Student: The surface this minibinder covers on Peptidase M4 from Oceanospirillales is an exposed, acidic strand with short helices beside it.

The target sequence is: MPYLVKTLLLSLVCFAVGANADPQDKVDPDSAAELVDKGLIVSLDQLLAQHSVLTRNRMLDLELEQSDGEFTYEIEVLHADGHVSEYEFDAVTGELLQEVFGE

The starting binder is: RLRLRFRYLVPIRALERAIALGIEHVARGRPITRAAARRIVERVAREFGYSPEAIVEDLRQMAHFLSGDDRRVARAFVRQLGPQ

The two are predicted to dock like this:
């Protein structure tokens, strides 16, 4: 178990420290807020209300992605038993599209 | 192609707790002053075992995806307690 936790921490550190291609502070902060205000995507608080798994466990990261006019929330969650899941939600409806288990 | 990614330092539940306390504070007709923001964030930080600075940084990131009063409250905490 220690090296599973260490692996997750290393992944978290790598994203937090060096990934300027993915750094949290390089994104246009008003793009997401505009999409929410225009009703083009559900807000995160609405998504959390629709899916208790996201609040019952430890959210490691959140990603909003747009491709070919489709918006998705991609959320990585650390479960109590130490495994990681990646959830994909339709950002327009909040509907769960896919869960990928990190077993 | 648009891609926005955030990594969280604290559990989302801690962020929700801080926002809920801020909303209750504003609902009683009181502004989120620096003293009020500090009191709320430090309370939540102790409750969950994280630093106040981590809570404020994660609120700053989370606010981009919030709406309405939730966003206003989160941004008020950041304005009062965040780096200048």
């Amino acid at each position: 178990m220690p090296y599973l936790v260490k692996t997750l921490l290393l992944s978290l550190v790598c994203f937090a420290v060096g990934a300027n291609a993915d750094p949290q502070d390089k994104v246009d902060p008003d793009s997401a807020a505009e999409l929410v205000d225009k009703g083009l995507i559900v807000s995160l608080d609405q998504l959390l209300a629709q899916h208790s798994v996201l609040t019952r466990n430890r959210m490691l990261d959140l990603e909003l992605e747009q491709s070919d006019g489709e918006f998705t929330y991609e959320i990585e969650v650390l479960h109590a038993d130490g495994h990681v899941s990646e959830y994909e939600f339709d950002a327009v409806t909040g509907e769960l599209l896919q869960e990928v288990f990190g077993e | 192609r648009l891609r926005l990614r955030f990594r969280y330092l604290v559990p989302i539940r801690a962020l929700e707790r801080a926002i809920a306390l801020g909303i209750e504070h504003v609902a009683r007709g009181r502004p989120i002053t620096r003293a009020a923001a500090r009191r709320i964030v430090e309370r939540v930080a102790r409750e969950f075992g994280y630093s106040p600075e981590a809570i404020v940084e994660d609120l700053r990131q989370m606010a981009h995806f919030l709406s309405g009063d939730d966003r206003r409250v989160a941004r008020a905490f950041v304005r009062q307690l965040g780096p200048q």

How do they meet?

Tutor: The binder's first strand pairs with the target's strand, laying arginines beside its acidic side chains, while the binder's helices and loops cover the neighboring surface. Every structure and binding outcome here is a computational prediction, not a measurement. Each trial alters the best design so far, the incumbent.

Student: The first trial puts arginine in place of His64, in the binder's third helix. The histidine rests on target Pro29 and hydrogen-bonds to its backbone. Is this variant predicted to bind more strongly?

Tutor: Yes, it appears stronger and becomes the incumbent. Arginine loses that hydrogen bond but keeps the Pro29 packing and a backbone bond to target Ala33. Its charge may suit the acidic target, though no new salt bridge forms.

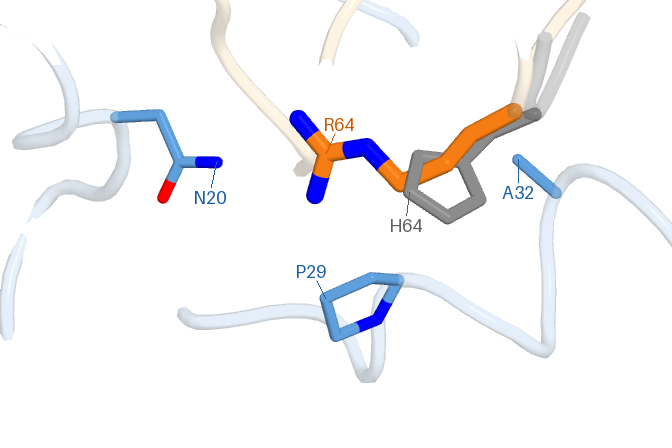
Arginine (orange) in place of His64 (gray), with target Asn20, Pro29 and Ala32 in blue. Only one of the repeated predictions is pictured each time, with dashes for its possible hydrogen bonds; some don't hold up in repeat predictions, and the text doesn't count them.

Student: Binder Glu57, in the same helix, has no lasting target contact. Does asparagine in its place leave binding intact?

Tutor: No, it impairs predicted binding. Asparagine makes no steady contact either, and the small packing changes elsewhere offer no clear explanation.

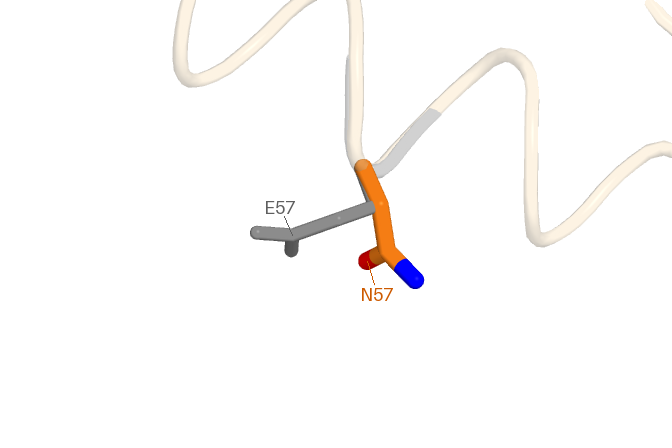
Asparagine in place of Glu57, with no target residue near enough to draw.

Student: Binder Leu66, in a loop, lies against target Asp45. Evaluate lysine in its place: better binder, worse binder, or equivalent?

Tutor: Worse, by prediction. Lysine forms a salt bridge with Asp45, but binder Met62 loses target Leu44 and binder Phe65 loses target Ala32. The charge pair probably fails to repay the disturbed packing.

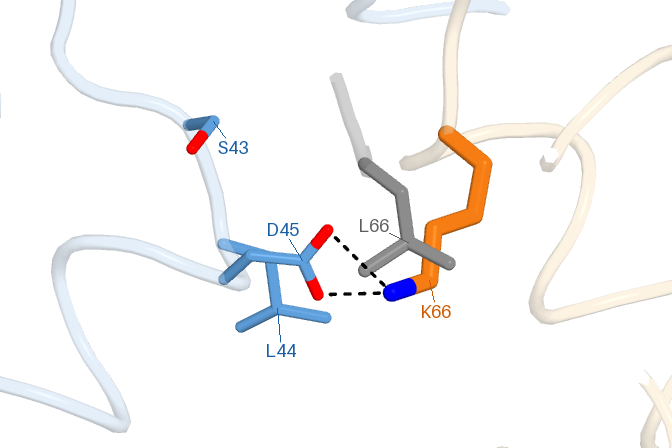
Lysine in place of Leu66, with target Ser43, Leu44 and Asp45.

Student: Binder Arg71, in the fourth helix, touches target Ala33 and forms a salt bridge with Asp37. Is tryptophan there predicted to bind more strongly?

Tutor: No, it appears far weaker. Tryptophan only grazes Ala33, the bridge is gone, and the binder shifts. That charge pair likely helps hold this helix in position.

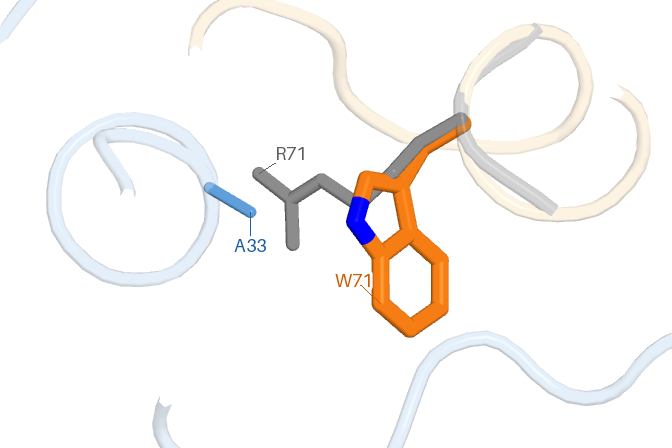
Tryptophan in place of Arg71, with target Ala33.

Student: On the binder's strand, Arg3 forms a salt bridge with target Glu63. Does glutamate in its place leave binding intact?

Tutor: No, modelled binding suffers. The new carboxylate sits near target Glu63 and Glu65, presumably turning attraction into repulsion.

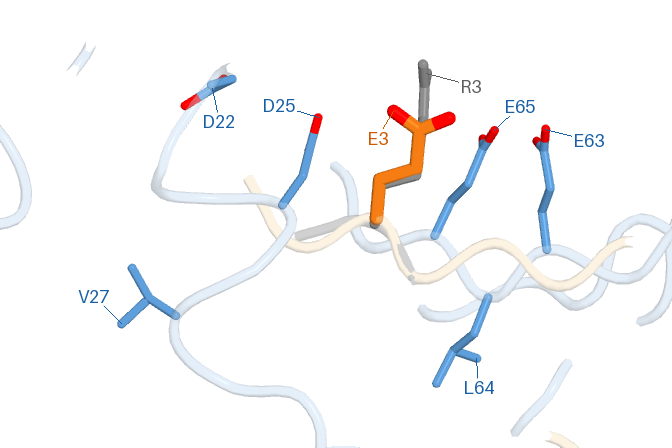
Glutamate in place of Arg3, with target residues including Glu63, Leu64 and Glu65.

Student: Binder Phe65, in the third helix, nestles among target Ala32, Leu44, Leu62 and Leu64. Is methionine there better, worse, or equivalent?

Tutor: A far worse binder, as computed. Methionine reaches the first three but misses Leu64, and binder Ile12 loses target Leu48. A slim, flexible chain probably fills this hydrophobic patch less well than the broad ring.

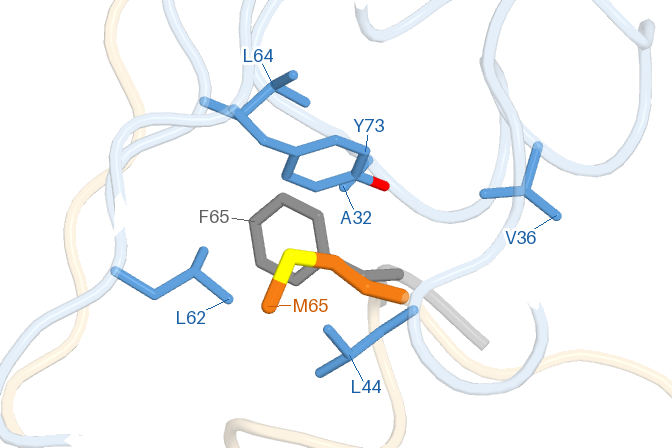
Methionine in place of Phe65, with target residues including Ala32, Leu44, Leu62 and Leu64.

Student: Nearby, binder Met62 leans on target Leu44. Is leucine in its place predicted to strengthen binding?

Tutor: No, it appears far weaker. No reliable pose emerges, so new contacts cannot be described. Leucine's branching may fit poorly where methionine can bend.

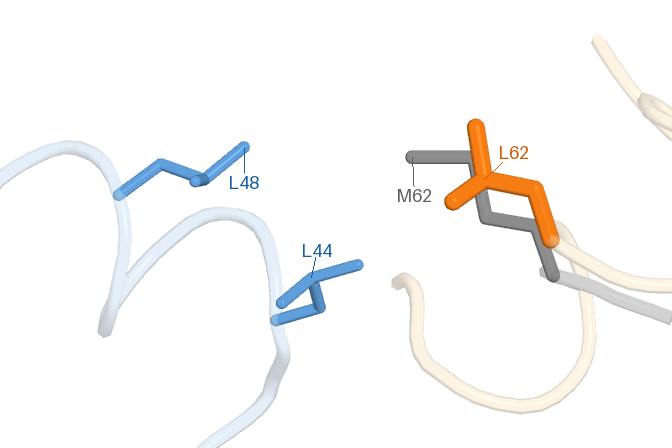
Leucine in place of Met62, with target Leu44 and Leu48.

Student: Binder Glu16, in the first helix, just brushes target Leu48 and Thr55. Does glutamine in its place leave binding intact?

Tutor: Yes, and it improves predicted binding, so the substitution joins Arg64 in the incumbent. Glutamine brushes the same residues, while binder Arg1 loses its bridge to target Glu65. The contacts don't explain the gain, though shedding a negative charge beside an acidic target may help.

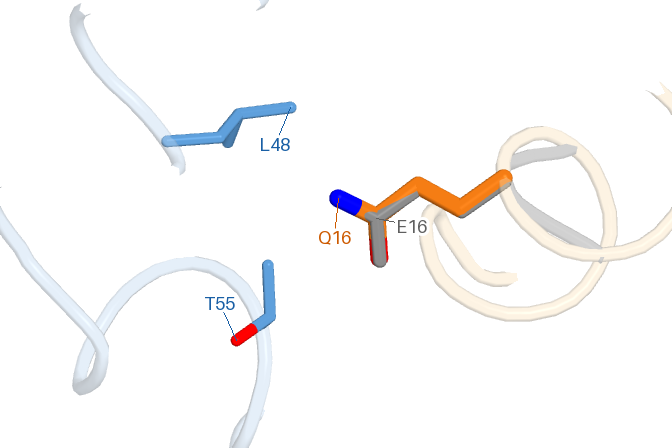
Glutamine in place of Glu16, with target Leu48 and Thr55.

Student: Evaluate tryptophan in place of Met62, the binder residue against target Leu44: better, worse, or equivalent?

Tutor: Far worse in the prediction, with no trustworthy placement of the binder. The rigid double ring may be too bulky, suggesting that hydrophobicity alone is not enough here.

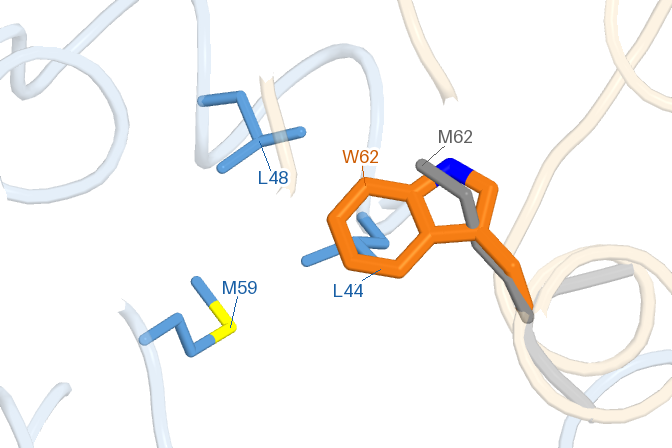
Tryptophan in place of Met62, overlaid on the earlier pose with target Leu44, Leu48 and Met59.

Student: Is arginine in place of Leu66, which lies against target Asp45, predicted to bind more strongly?

Tutor: No, it appears far weaker, and its pose is uncertain. Both lysine and arginine lose here, so this loop position seems to prefer compact, nonpolar packing despite the neighboring acid.

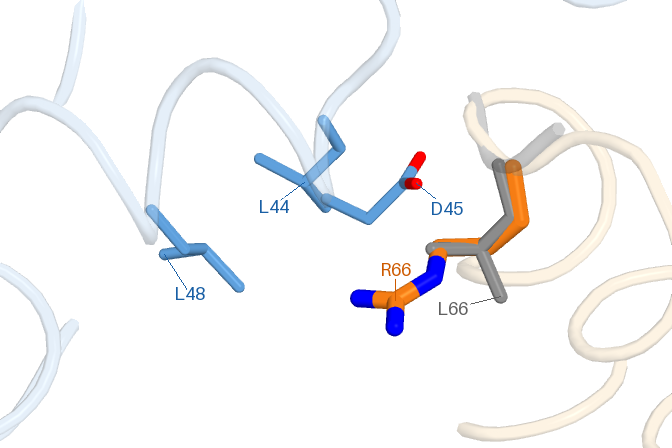
Arginine in place of Leu66, with target Leu44, Asp45 and Leu48.

Student: Leucine in place of Met62 comes up again, now with binder Gln16 present and the methionine still on target Leu44. Does it leave binding intact?

Tutor: No, it greatly impairs predicted binding. This time there is a pose, and leucine still touches Leu44, so the contacts don't account for the loss. Methionine's unbranched shape may be what matters.

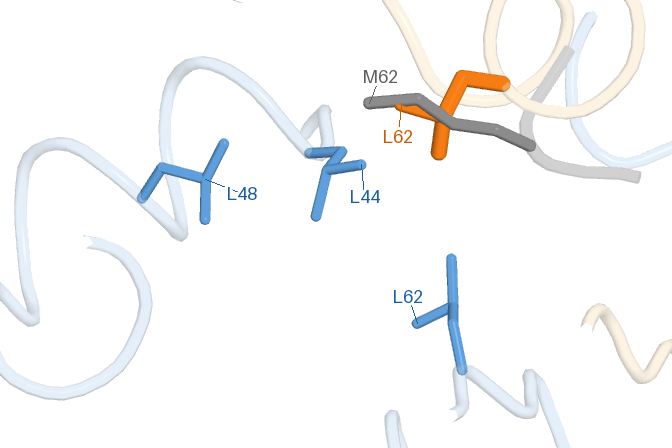
Leucine in place of Met62, with target Leu44, Leu48 and Leu62.

Student: Binder Arg72, in the fourth helix, has no steady target partner. How does valine in its place rate?

Tutor: Equivalent, by prediction, so the incumbent stays. Valine finds no partner either, which suggests this position contributes little to the interface, unlike its neighbor Arg71.

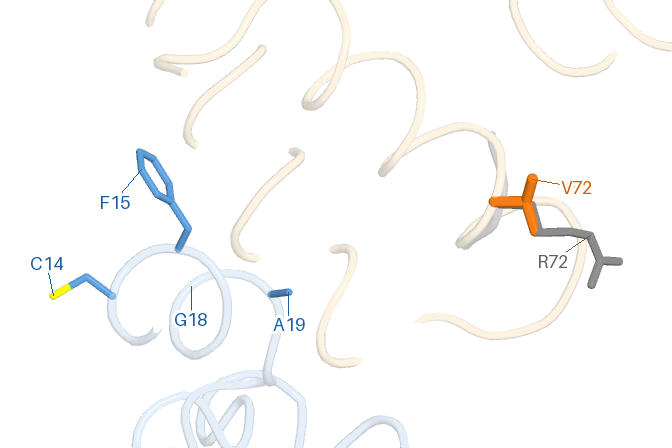
Valine in place of Arg72, with target Cys14, Phe15, Gly18 and Ala19.

Student: On the binder's strand, Leu2 shares a backbone hydrogen bond with target Gln66. Is tyrosine there predicted to bind more strongly?

Tutor: No, it appears comparable and is not kept. The backbone bond gives way to packing against target Val27, perhaps an even trade.

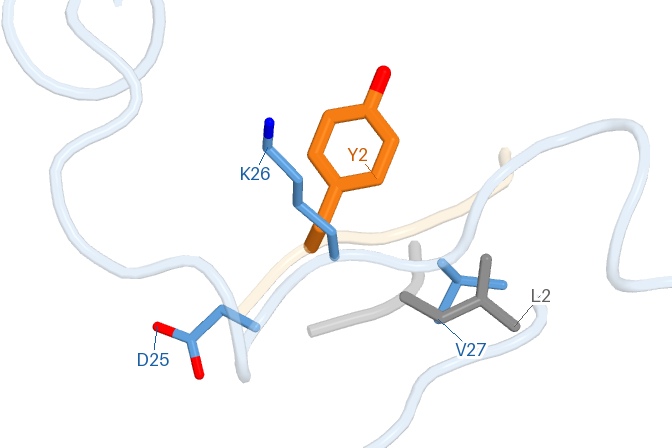
Tyrosine in place of Leu2, with target Asp25, Lys26 and Val27.

Student: Binder Pro11, in the loop after that strand, rests on target Arg58. Does tyrosine in its place leave binding intact?

Tutor: No, computed binding weakens. Tyrosine still touches Arg58, but the pose moves and binder Tyr50 loses its hydrogen bond to that arginine. The compact proline probably keeps this corner aligned.

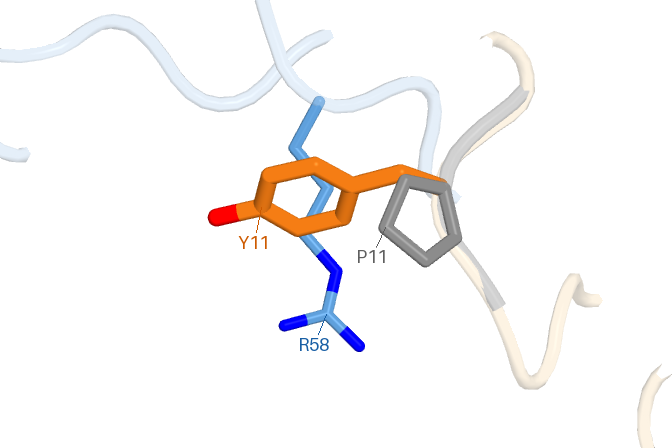
Tyrosine in place of Pro11, with target Arg58.

Student: Binder Arg5, on the strand, lies across target Asp61 and Glu63, forming a salt bridge with Asp61. Evaluate lysine in its place.

Tutor: Equivalent in the model, leaving the incumbent unchanged. Lysine keeps only the Glu63 contact, while binder Arg3 gains packing with target Glu65. Retaining a positive charge may be sufficient here.

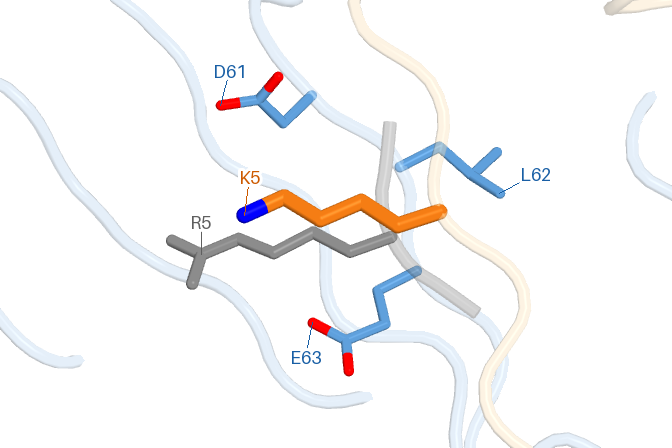
Lysine in place of Arg5, with target Asp61, Leu62 and Glu63.

Student: Binder Val26, in the first helix, makes no persistent target contact. Is glutamate there predicted to bind more strongly?

Tutor: No, it appears comparable and is not carried forward. Glutamate also stays clear of the target, probably too distant for its charge to matter.

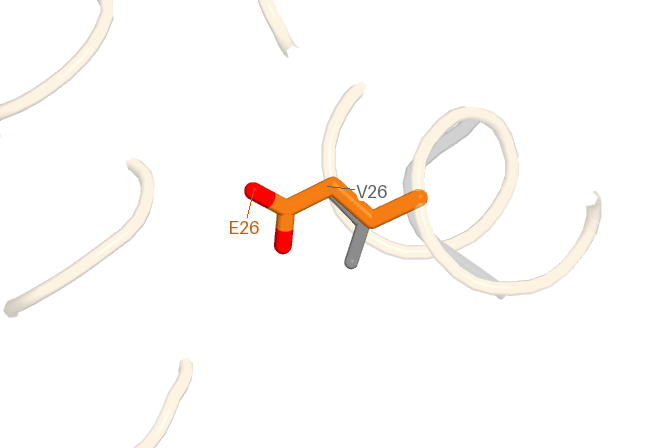
Glutamate in place of Val26, with no target residue near enough to draw.

Student: Does histidine in place of Arg71, the binder's partner for target Ala33 and Asp37, leave binding intact?

Tutor: No, it impairs predicted binding. Histidine scarcely reaches Ala33 and makes no bridge to Asp37. As with tryptophan, the likely cost is losing arginine's reach and charge.

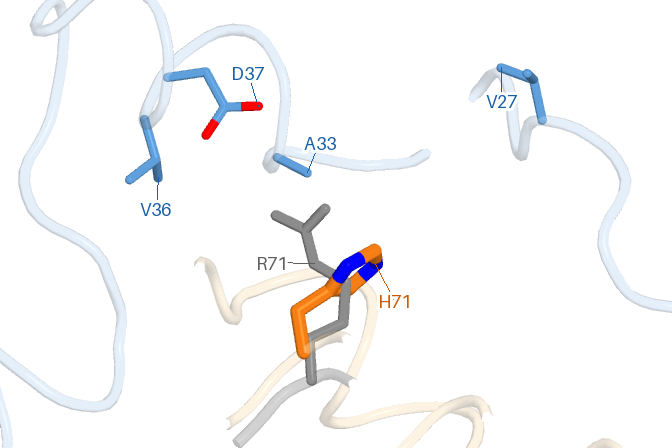
Histidine in place of Arg71, with target Val27, Ala33, Val36 and Asp37.

Student: Binder Tyr8, in the loop just past the strand, touches target Met59 and Leu60 and shares a backbone hydrogen bond with Leu60. Evaluate proline in its place: better, worse, or equivalent?

Tutor: A far better binder, by prediction, and the new incumbent. Proline keeps only the Met59 contact, but binder Leu4 gains packing with target Asp30 and Leu64, and binder Phe6 with target Leu62. Proline's ring restricts the backbone and may seat the strand more snugly. That could outweigh the missing hydrogen bond and the packing lost at target Thr55 and Ala32.

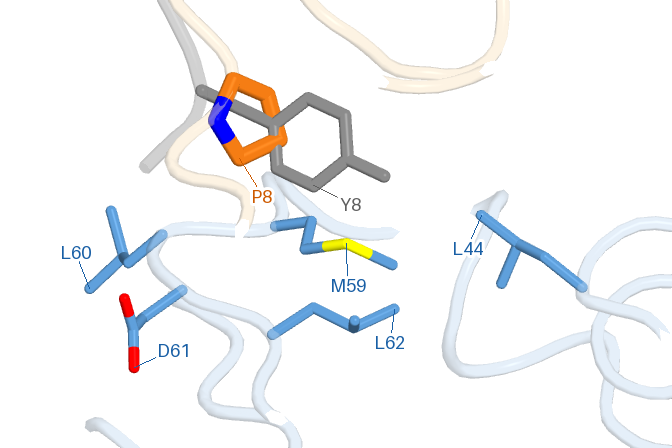
Proline in place of Tyr8, with target residues including Met59, Leu60 and Leu62.

Student: Which design ranks best overall?

Tutor: The one carrying Pro8, Gln16 and Arg64, which is predicted to bind far better than the start, with a confidently modelled interface.

Its sequence is: RLRLRFRPLVPIRALQRAIALGIEHVARGRPITRAAARRIVERVAREFGYSPEAIVEDLRQMARFLSGDDRRVARAFVRQLGPQ

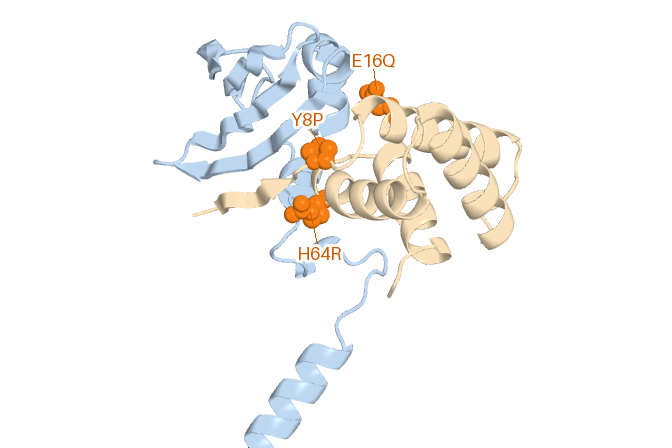
The final complex, with the target pale blue, the binder pale orange, and the side chains of binder Pro8, Gln16 and Arg64 as orange spheres.

Student: What does this target want from a binder?

Tutor: The predictions favor a strand whose Leu2, Leu4 and Phe6 pair with the backbone of target Gln66, Leu64 and Leu62, with positive side chains at binder positions 3, 5 and 7 facing the target's acids. Beside it, they favor the binder's aromatic Phe65 on the target's leucine patch, flexible Met62 against target Leu44, nonpolar Leu66, and Arg71 reaching target Asp37. Proline is preferred at binder positions 8 and 11, neutral glutamine at 16 and arginine at 64.

They disfavor an acid at binder position 3, a bulky ring at 11, leucine or tryptophan at 62, losing the ring at 65, and losing the charge at 71. They also disfavor a long positive side chain at 66: even on this acidic target, a new salt bridge seems a poor exchange for close packing.